# Reshaping a nanobody against hydroxymyristoyl-ACP dehydratase

Hydroxymyristoyl-ACP dehydratase is a bacterial enzyme of fatty acid synthesis. The site considered here comprised its N-terminal strand, the loop and short helix that follow, and a longer helix alongside.

Target sequence: MARVTVADNSPWFAGHFPGNPILPGIAQLHMVAGVVAFSRQESLYIHSLNRVKFKKLVRPGEPMQIHVATAGDDNRYSFRITQDNQDVCSGMMSLADKR

Starting nanobody, 119 residues: QVQLQESGGGLVQAGGSLRLSCAASGSSISNVNMGWYRQAPGKLRELVAAIYRNGRTNYADSVKGRFTISRDNAKNTVYLQMNSLKAEDTAVYYCNAKNPTPFYTIEYWGQGTQVTVSS

Co-folded model of the target and the binder:
């Protein structure tokens, strides 16, 4: 389980939304892939997504807990993002490396 | 899955020495920033020592000259050599691994090991 905190000055908040900064869902998915890439010490990109669900908004400086597990084969993962034991985002992704 | 496991804590008399170990699994630590933090009862967790991926180190003023952080990449382990221990060094010691990017930080924490310094 990784703890992930987004910087207040992150470009992910620009335009998202004026006066009400919210971490976009795509940035959250990028961070899930980043957790796997760090663990494997590899450059990885999201190949596919499945059953992605967002339940809670994430704001600047709020730490997230990212849980990742292999899901049947080497490149497929189930993931769950929580804050204070409340679900933020969950789903499945497959990752691939560049050749 | 990345995991950090501390060991080497215990009870030691003032003036004594201990060596803490933090064994990492699930990823290599050779390219990450590693650190030791401590928390005494009723106090905030504080940085004790850091070793950056470029080999540079940083120490809290309270431990400079007494503590040494080091890294053994072949064993995937970080150490804290603690000499000339004082009662105020009594705390739970935590290992931390950080992989910051310009826009977010991924980090992992160990469960901690107790160090108790008696007079």
């Amino acid at each position: 389980m990784a703890r992930v905190t987004v910087a207040d000055n992150s470009p992910w908040f620009a335009g998202h939304f004026p006066g009400n900064p919210i971490l976009p869902g795509i940035a959250q998915l990028h961070m899930v892939a980043g957790v796997v890439a760090f663990s494997r010490q590899e450059s990885l990109y999201i190949h596919s997504l499945n059953r992605v669900k967002f339940k809670k908004l994430v704001r600047p400086g709020e730490p997230m807990q990212i849980h990742v597990a292999t899901a049947g084969d080497d490149n497929r993962y189930s993931f769950r993002i929580t804050q204070d034991n409340q679900d933020v985002c969950s789903g499945m992704m497959s990752l691939a490396d560049k050749r | 899955q990345v995991q950090l496991q501390e060991s080497g804590g215990g009870l030691v008399q003032a003036g004594g020495s201990l060596r803490l170990s933090c064994a990492a699994s699930g990823s290599s630590i050779s390219n990450v920033n590693m650190g030791w933090y401590r928390q005494a009862p009723g106090k905030l967790r504080e940085l004790v020592a850091a070793i950056y991926r470029n080999g540079r180190t940083n120490y809290a003023d309270s431990v400079k000259g007494r503590f040494t952080i080091s890294r053994d990449n072949a064993k995937n382990t970080v150490y804290l050599q603690m000499n000339s221990l004082k009662a105020e060094d009594t705390a739970v010691y935590y290992c931390n691994a950080k992989n910051p990017t310009p826009f977010y930080t991924i980090e992992y924490w160990g469960q901690g090991t107790q160090v108790t310094v008696s007079s």

Numbering runs sequentially along each chain and follows no antibody scheme. Every structure and outcome here reflects a computed view of the interface, with nothing measured at the bench.

In the starting model, the nanobody's CDR3 loop paired backbone to backbone with target R3, T5 and A7. Its CDR1 loop sat near target F38, S39 and Q41, at the end of the longer helix. A script chose the substitutions, and each mutant was built on and compared with the incumbent, the best design up to that point.

## Y104L and T105W

Together, Y104L and T105W in CDR3 were predicted to weaken binding severely. Binder Y104 had nestled among target V4, V6, W12 and M31, while T105 paired with the backbone of target T5. The mutant could not be placed reliably on the target, so neither the smaller leucine nor the bulky tryptophan could be singled out.

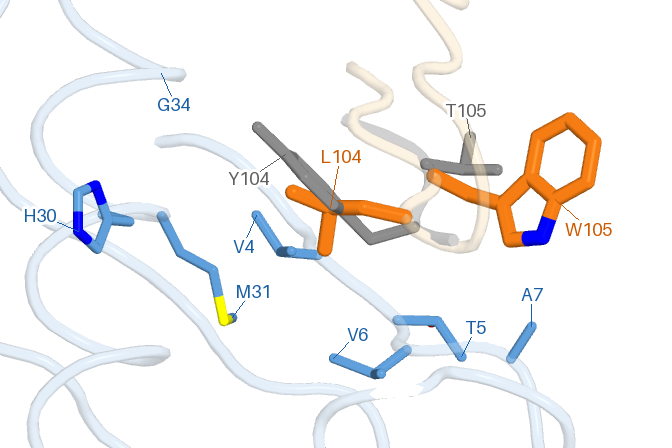
Y104L and T105W near target V4, T5, V6 and M31, with old side chains gray, new ones orange and target residues blue. Only one of the repeated predictions is pictured each time, with dashes for its possible hydrogen bonds; some don't hold up in repeat predictions, and the text doesn't count them.

## N31T and F103Y

N31T in CDR1 and F103Y in CDR3 left predicted binding about the same. Binder residue 31 only grazed target Q41 in either form. Y103, like the phenylalanine, hydrogen-bonded through its backbone to target A7 and rested on S10 and P11, with no evident partner for its added hydroxyl. The starting design remained the incumbent.

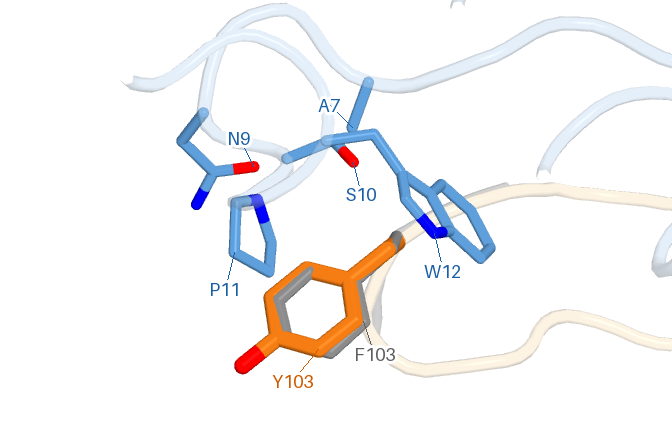
F103Y beside target A7, S10 and P11.

## S27H and Y108V

The pairing of S27H in CDR1 with Y108V in CDR3 was computed to be unfavorable. Binder S27 had hydrogen-bonded to target Q41 and the backbone of F38 and S39, whereas histidine only leaned on F38 and S39. At binder position 108, the short valine kept target A2 but lost M1 and F38. Either loss could have mattered.

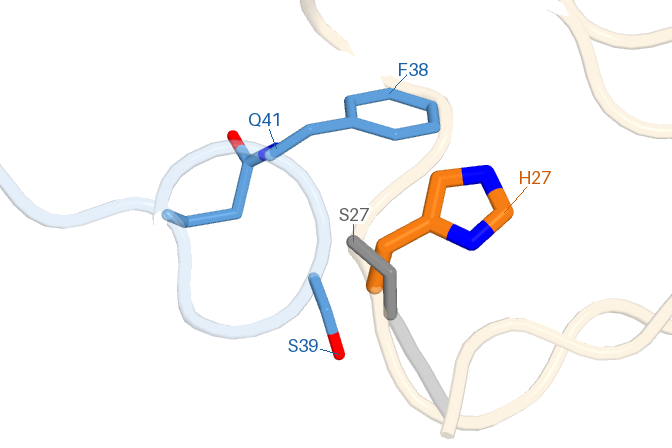
S27H with target F38, S39 and Q41.

## G26M and F103V

G26M in CDR1 and F103V in CDR3 were predicted to strengthen binding, and this mutant became the incumbent. Methionine traded glycine's backbone hydrogen bond to target S39 for packing against F38 and Q41, while binder S27 gave up several contacts and gained a bond to the backbone of target R40. V103 touched target W12 in place of A7, S10 and P11. Covering the hydrophobic F38 ring plausibly helped, although neither substitution was tested alone.

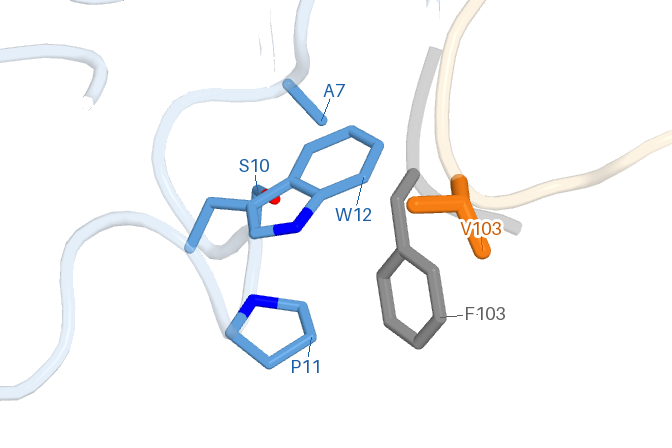
F103V among target A7, S10, P11 and W12.

## I106V and Y108H

Two CDR3 substitutions, I106V and Y108H, were predicted to diminish binding. Binder I106 had bridged the target's strand and helix, touching V4, G34, V35 and F38. Valine, one carbon smaller, lost G34. H108 kept target A2 and F38 but exchanged packing on M1 for a hydrogen bond to its backbone. Looser hydrophobic packing may have outweighed contacts gained elsewhere in CDR3.

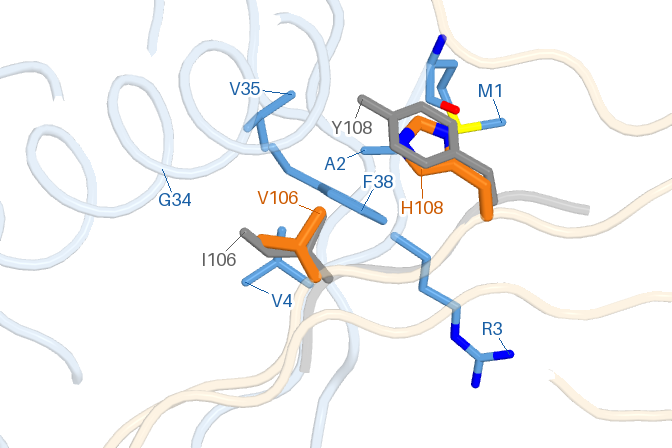
I106V and Y108H with target M1, A2, V4, G34, V35 and F38.

## S28E and V32I

In CDR1, S28E with V32I was computed to be unfavorable. Glutamate lay against target Q41, which serine had hardly reached, and isoleucine met target F38 as valine had. Binder S27 lost its hydrogen bond to the backbone of target R40, but otherwise the contacts offered little explanation.

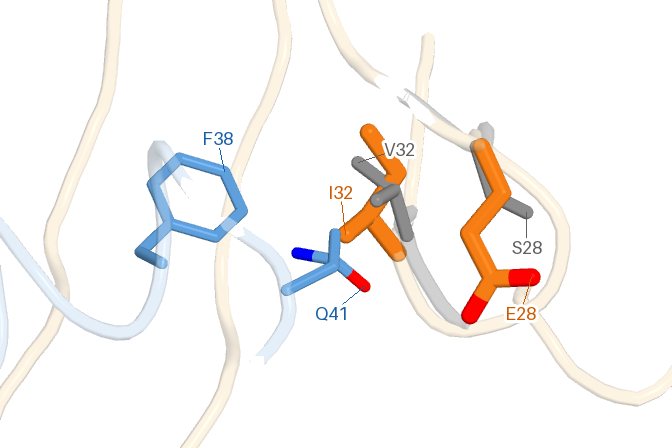
V32I and S28E near target F38 and Q41.

## M26G and I106L

Reverting CDR1 with M26G while adding I106L in CDR3 was predicted to weaken binding sharply. No dependable binding arrangement emerged. Glycine removed the side chain that had covered target F38 and Q41, and leucine moved the branch point of the one between target V4 and the helix. Disturbing both may have been too much for the patch around F38.

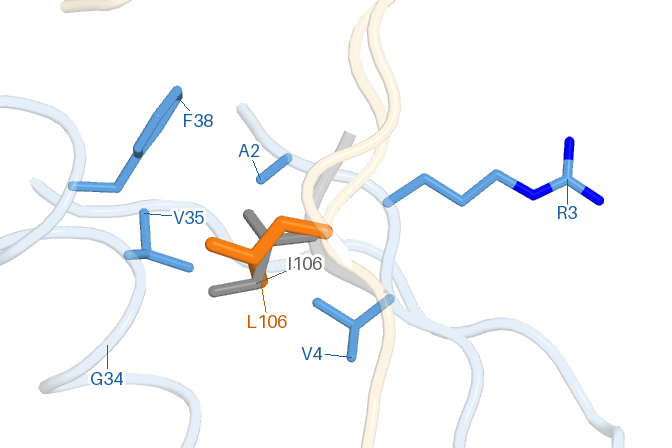
I106L beside target V4, G34, V35 and F38.

## S27V and S28V

The neighboring CDR1 substitutions S27V and S28V were predicted to diminish binding. V27 lay on target F38 instead of bonding to the R40 backbone, and V28 pressed on target Q41. Binder M26 lost both F38 and Q41, so the valines seemed to displace existing packing more than add to it.

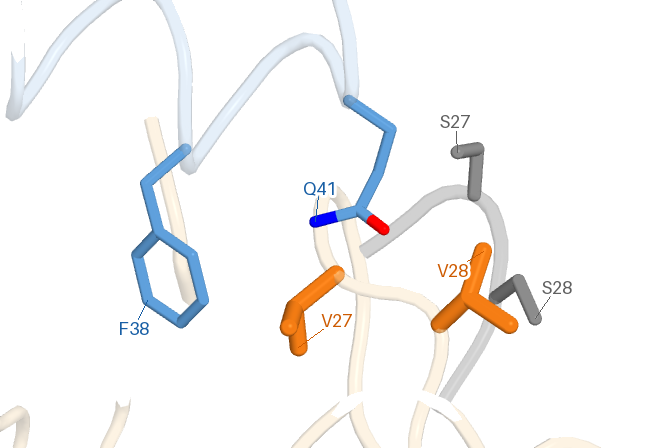
S27V and S28V with target F38 and Q41, the old binder overlaid on the new pose.

## N31L and N99D

Combining N31L in CDR1 with N99D in CDR3 was computed to be unfavorable. Leucine made fuller contact with target Q41, and new backbone hydrogen bonds formed nearby, but binder M26 again lost target F38 and Q41. D99 still touched F38, though placing a charge against that nonpolar ring may have carried a cost.

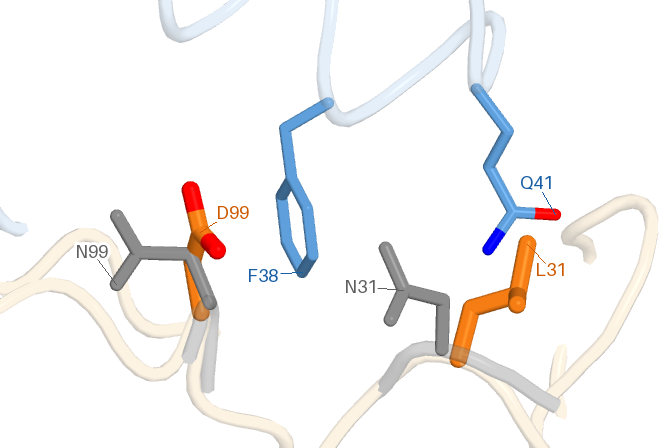
N99D and N31L near target F38 and Q41.

## N33D and V103Y

With N33D in CDR1 and V103Y in CDR3, predicted binding was essentially unchanged, and the incumbent stayed. Binder residue 33 had no consistent target contact before or after. Y103 left target W12 and recovered the A7 backbone bond and packing on S10 and P11. The lack of a gain suggested that a ring here offered little advantage.

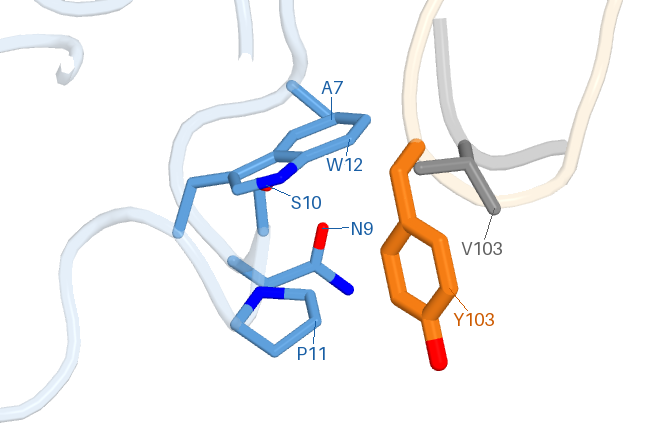
V103Y with target A7, S10, P11 and W12.

## Y104E

On its own, the CDR3 substitution Y104E was predicted to boost binding, and it was carried forward. Tyrosine had packed against target V6, W12 and M31. Glutamate kept M31 and hydrogen-bonded to W12, while binder V103 moved from W12 to S10 and gained the backbone bond to target A7. Glutamate probably suited this partly polar spot because its methylene groups can lie against methionine while its carboxylate accepts a bond from the tryptophan NH.

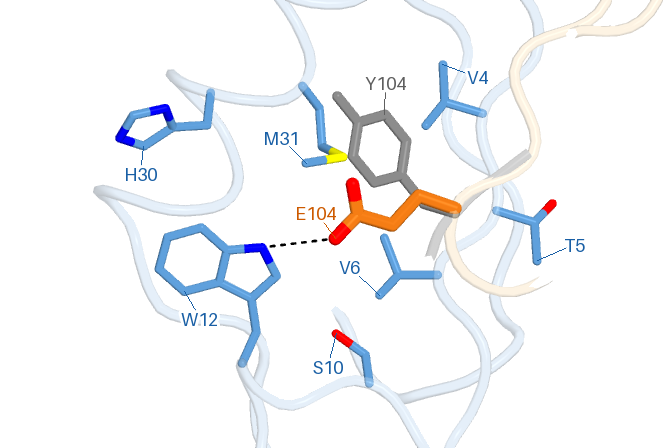
Y104E among target V6, S10, W12 and M31.

## V32F and E107D

V32F in CDR1 and E107D in CDR3 were computed to be highly unfavorable. Binder V32 had touched target F38, and E107 had held target R3 through backbone pairing, packing and a salt bridge. The mutant's placement was too uncertain to interpret. Aspartate keeps the charge but may have lacked the reach, and phenylalanine may have crowded F38.

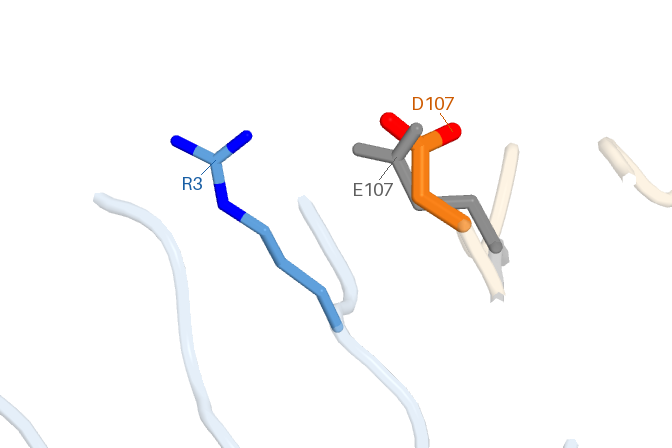
E107D and target R3, with the mutant overlaid on the earlier design's pose.

## S28Q and N99H

S28Q in CDR1 plus N99H in CDR3 was predicted to diminish binding greatly. Binder S28 had only brushed target Q41, whereas N99 sat against target F38. A histidine ring might have fitted poorly there, but without a trustworthy model of the complex this remained a guess.

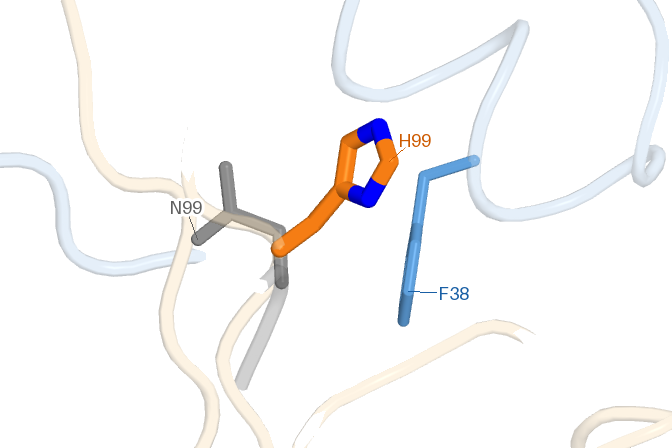
N99H next to target F38.

## V103F and I106L

Within CDR3, V103F and I106L were predicted to weaken binding. Phenylalanine kept valine's contacts with target A7, N9 and S10 and added P11. Leucine lost target G34, as valine at 106 had earlier, and binder M26 lost target Q41. Glycine leaves a hollow on a helix surface, and isoleucine's shape may have filled this one best.

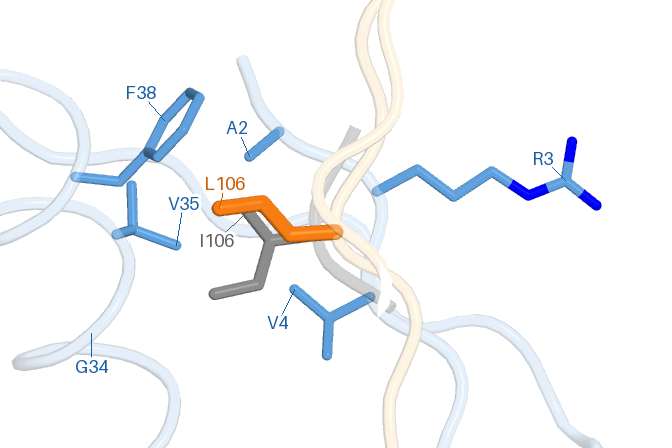
I106L against target V4, G34, V35 and F38.

## I106V and E107Y

The adjacent CDR3 substitutions I106V and E107Y were computed to be strongly unfavorable. The nanobody shifted, leaving V106 only skimming target V4, T5, V6 and M31. Y107 paired with the backbone of target T5 instead of R3, and binder V103 lost its bond to target A7. Without the salt bridge and the fuller packing at 106, CDR3 appeared to slip along the strand.

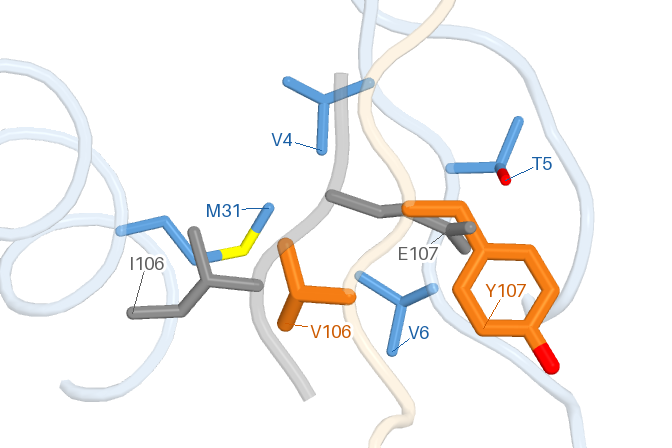
I106V and E107Y with target V4, T5, V6 and M31, the old binder overlaid on the new pose.

## V103S and T105Q

V103S and T105Q, both in CDR3, were predicted to strengthen binding, giving a new incumbent. The two positions kept their backbone bonds to target A7 and T5, respectively. Serine gave up valine's packing on target N9 and S10, and binder E104 gained a hydrogen bond to S10. The smaller serine may have made room for that bond, though glutamine's contribution could not be separated.

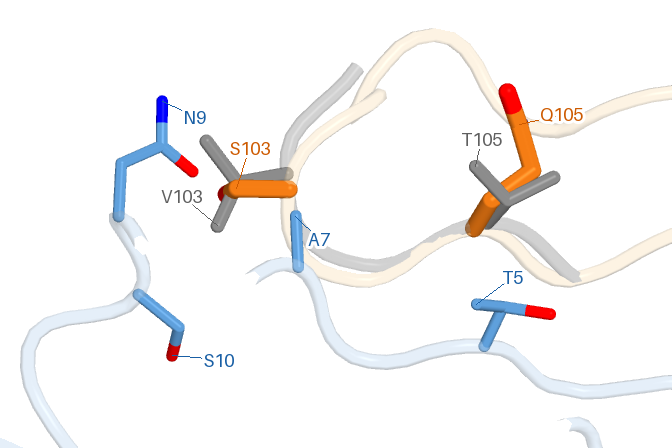
V103S and T105Q alongside target T5, A7, N9 and S10.

## G26M, F103S, Y104E and T105Q together

That last mutant was the best design overall. With four substitutions relative to the start, it was predicted to bind far more strongly, and its interface was modelled with confidence.

Final sequence: QVQLQESGGGLVQAGGSLRLSCAASMSSISNVNMGWYRQAPGKLRELVAAIYRNGRTNYADSVKGRFTISRDNAKNTVYLQMNSLKAEDTAVYYCNAKNPTPSEQIEYWGQGTQVTVSS

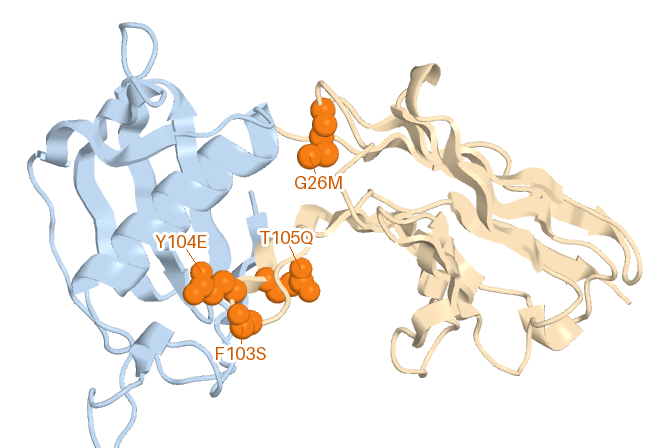
The final complex, with the target pale blue, the binder pale orange and side chains that differ from the start as orange spheres.

## What this target wants from a binder

The predictions favored a CDR3 running along the target's N-terminal strand, with the backbones of binder residues 103, 105 and 107 bonded to target A7, T5 and R3. Position 103 needed no ring, and serine there worked well alongside glutamine at 105. Glutamate at 104, the only substitution tested alone, was preferred to tyrosine and ended up bonded to target S10 and W12.

Farther along, the favored designs kept isoleucine at 106 between strand and helix, glutamate at 107 for the salt bridge to target R3, and tyrosine at 108 over target M1, A2 and F38. A flexible methionine at binder position 26 and the compact V32 and N99 completed the packing around F38.

The changes to avoid were less certain, because they came in pairs. The predictions disfavored mutants that reshaped binder I106, replaced E107, shrank Y108, altered V32 or N99, put larger residues at S27 or S28, or combined leucine at 104 with tryptophan at 105.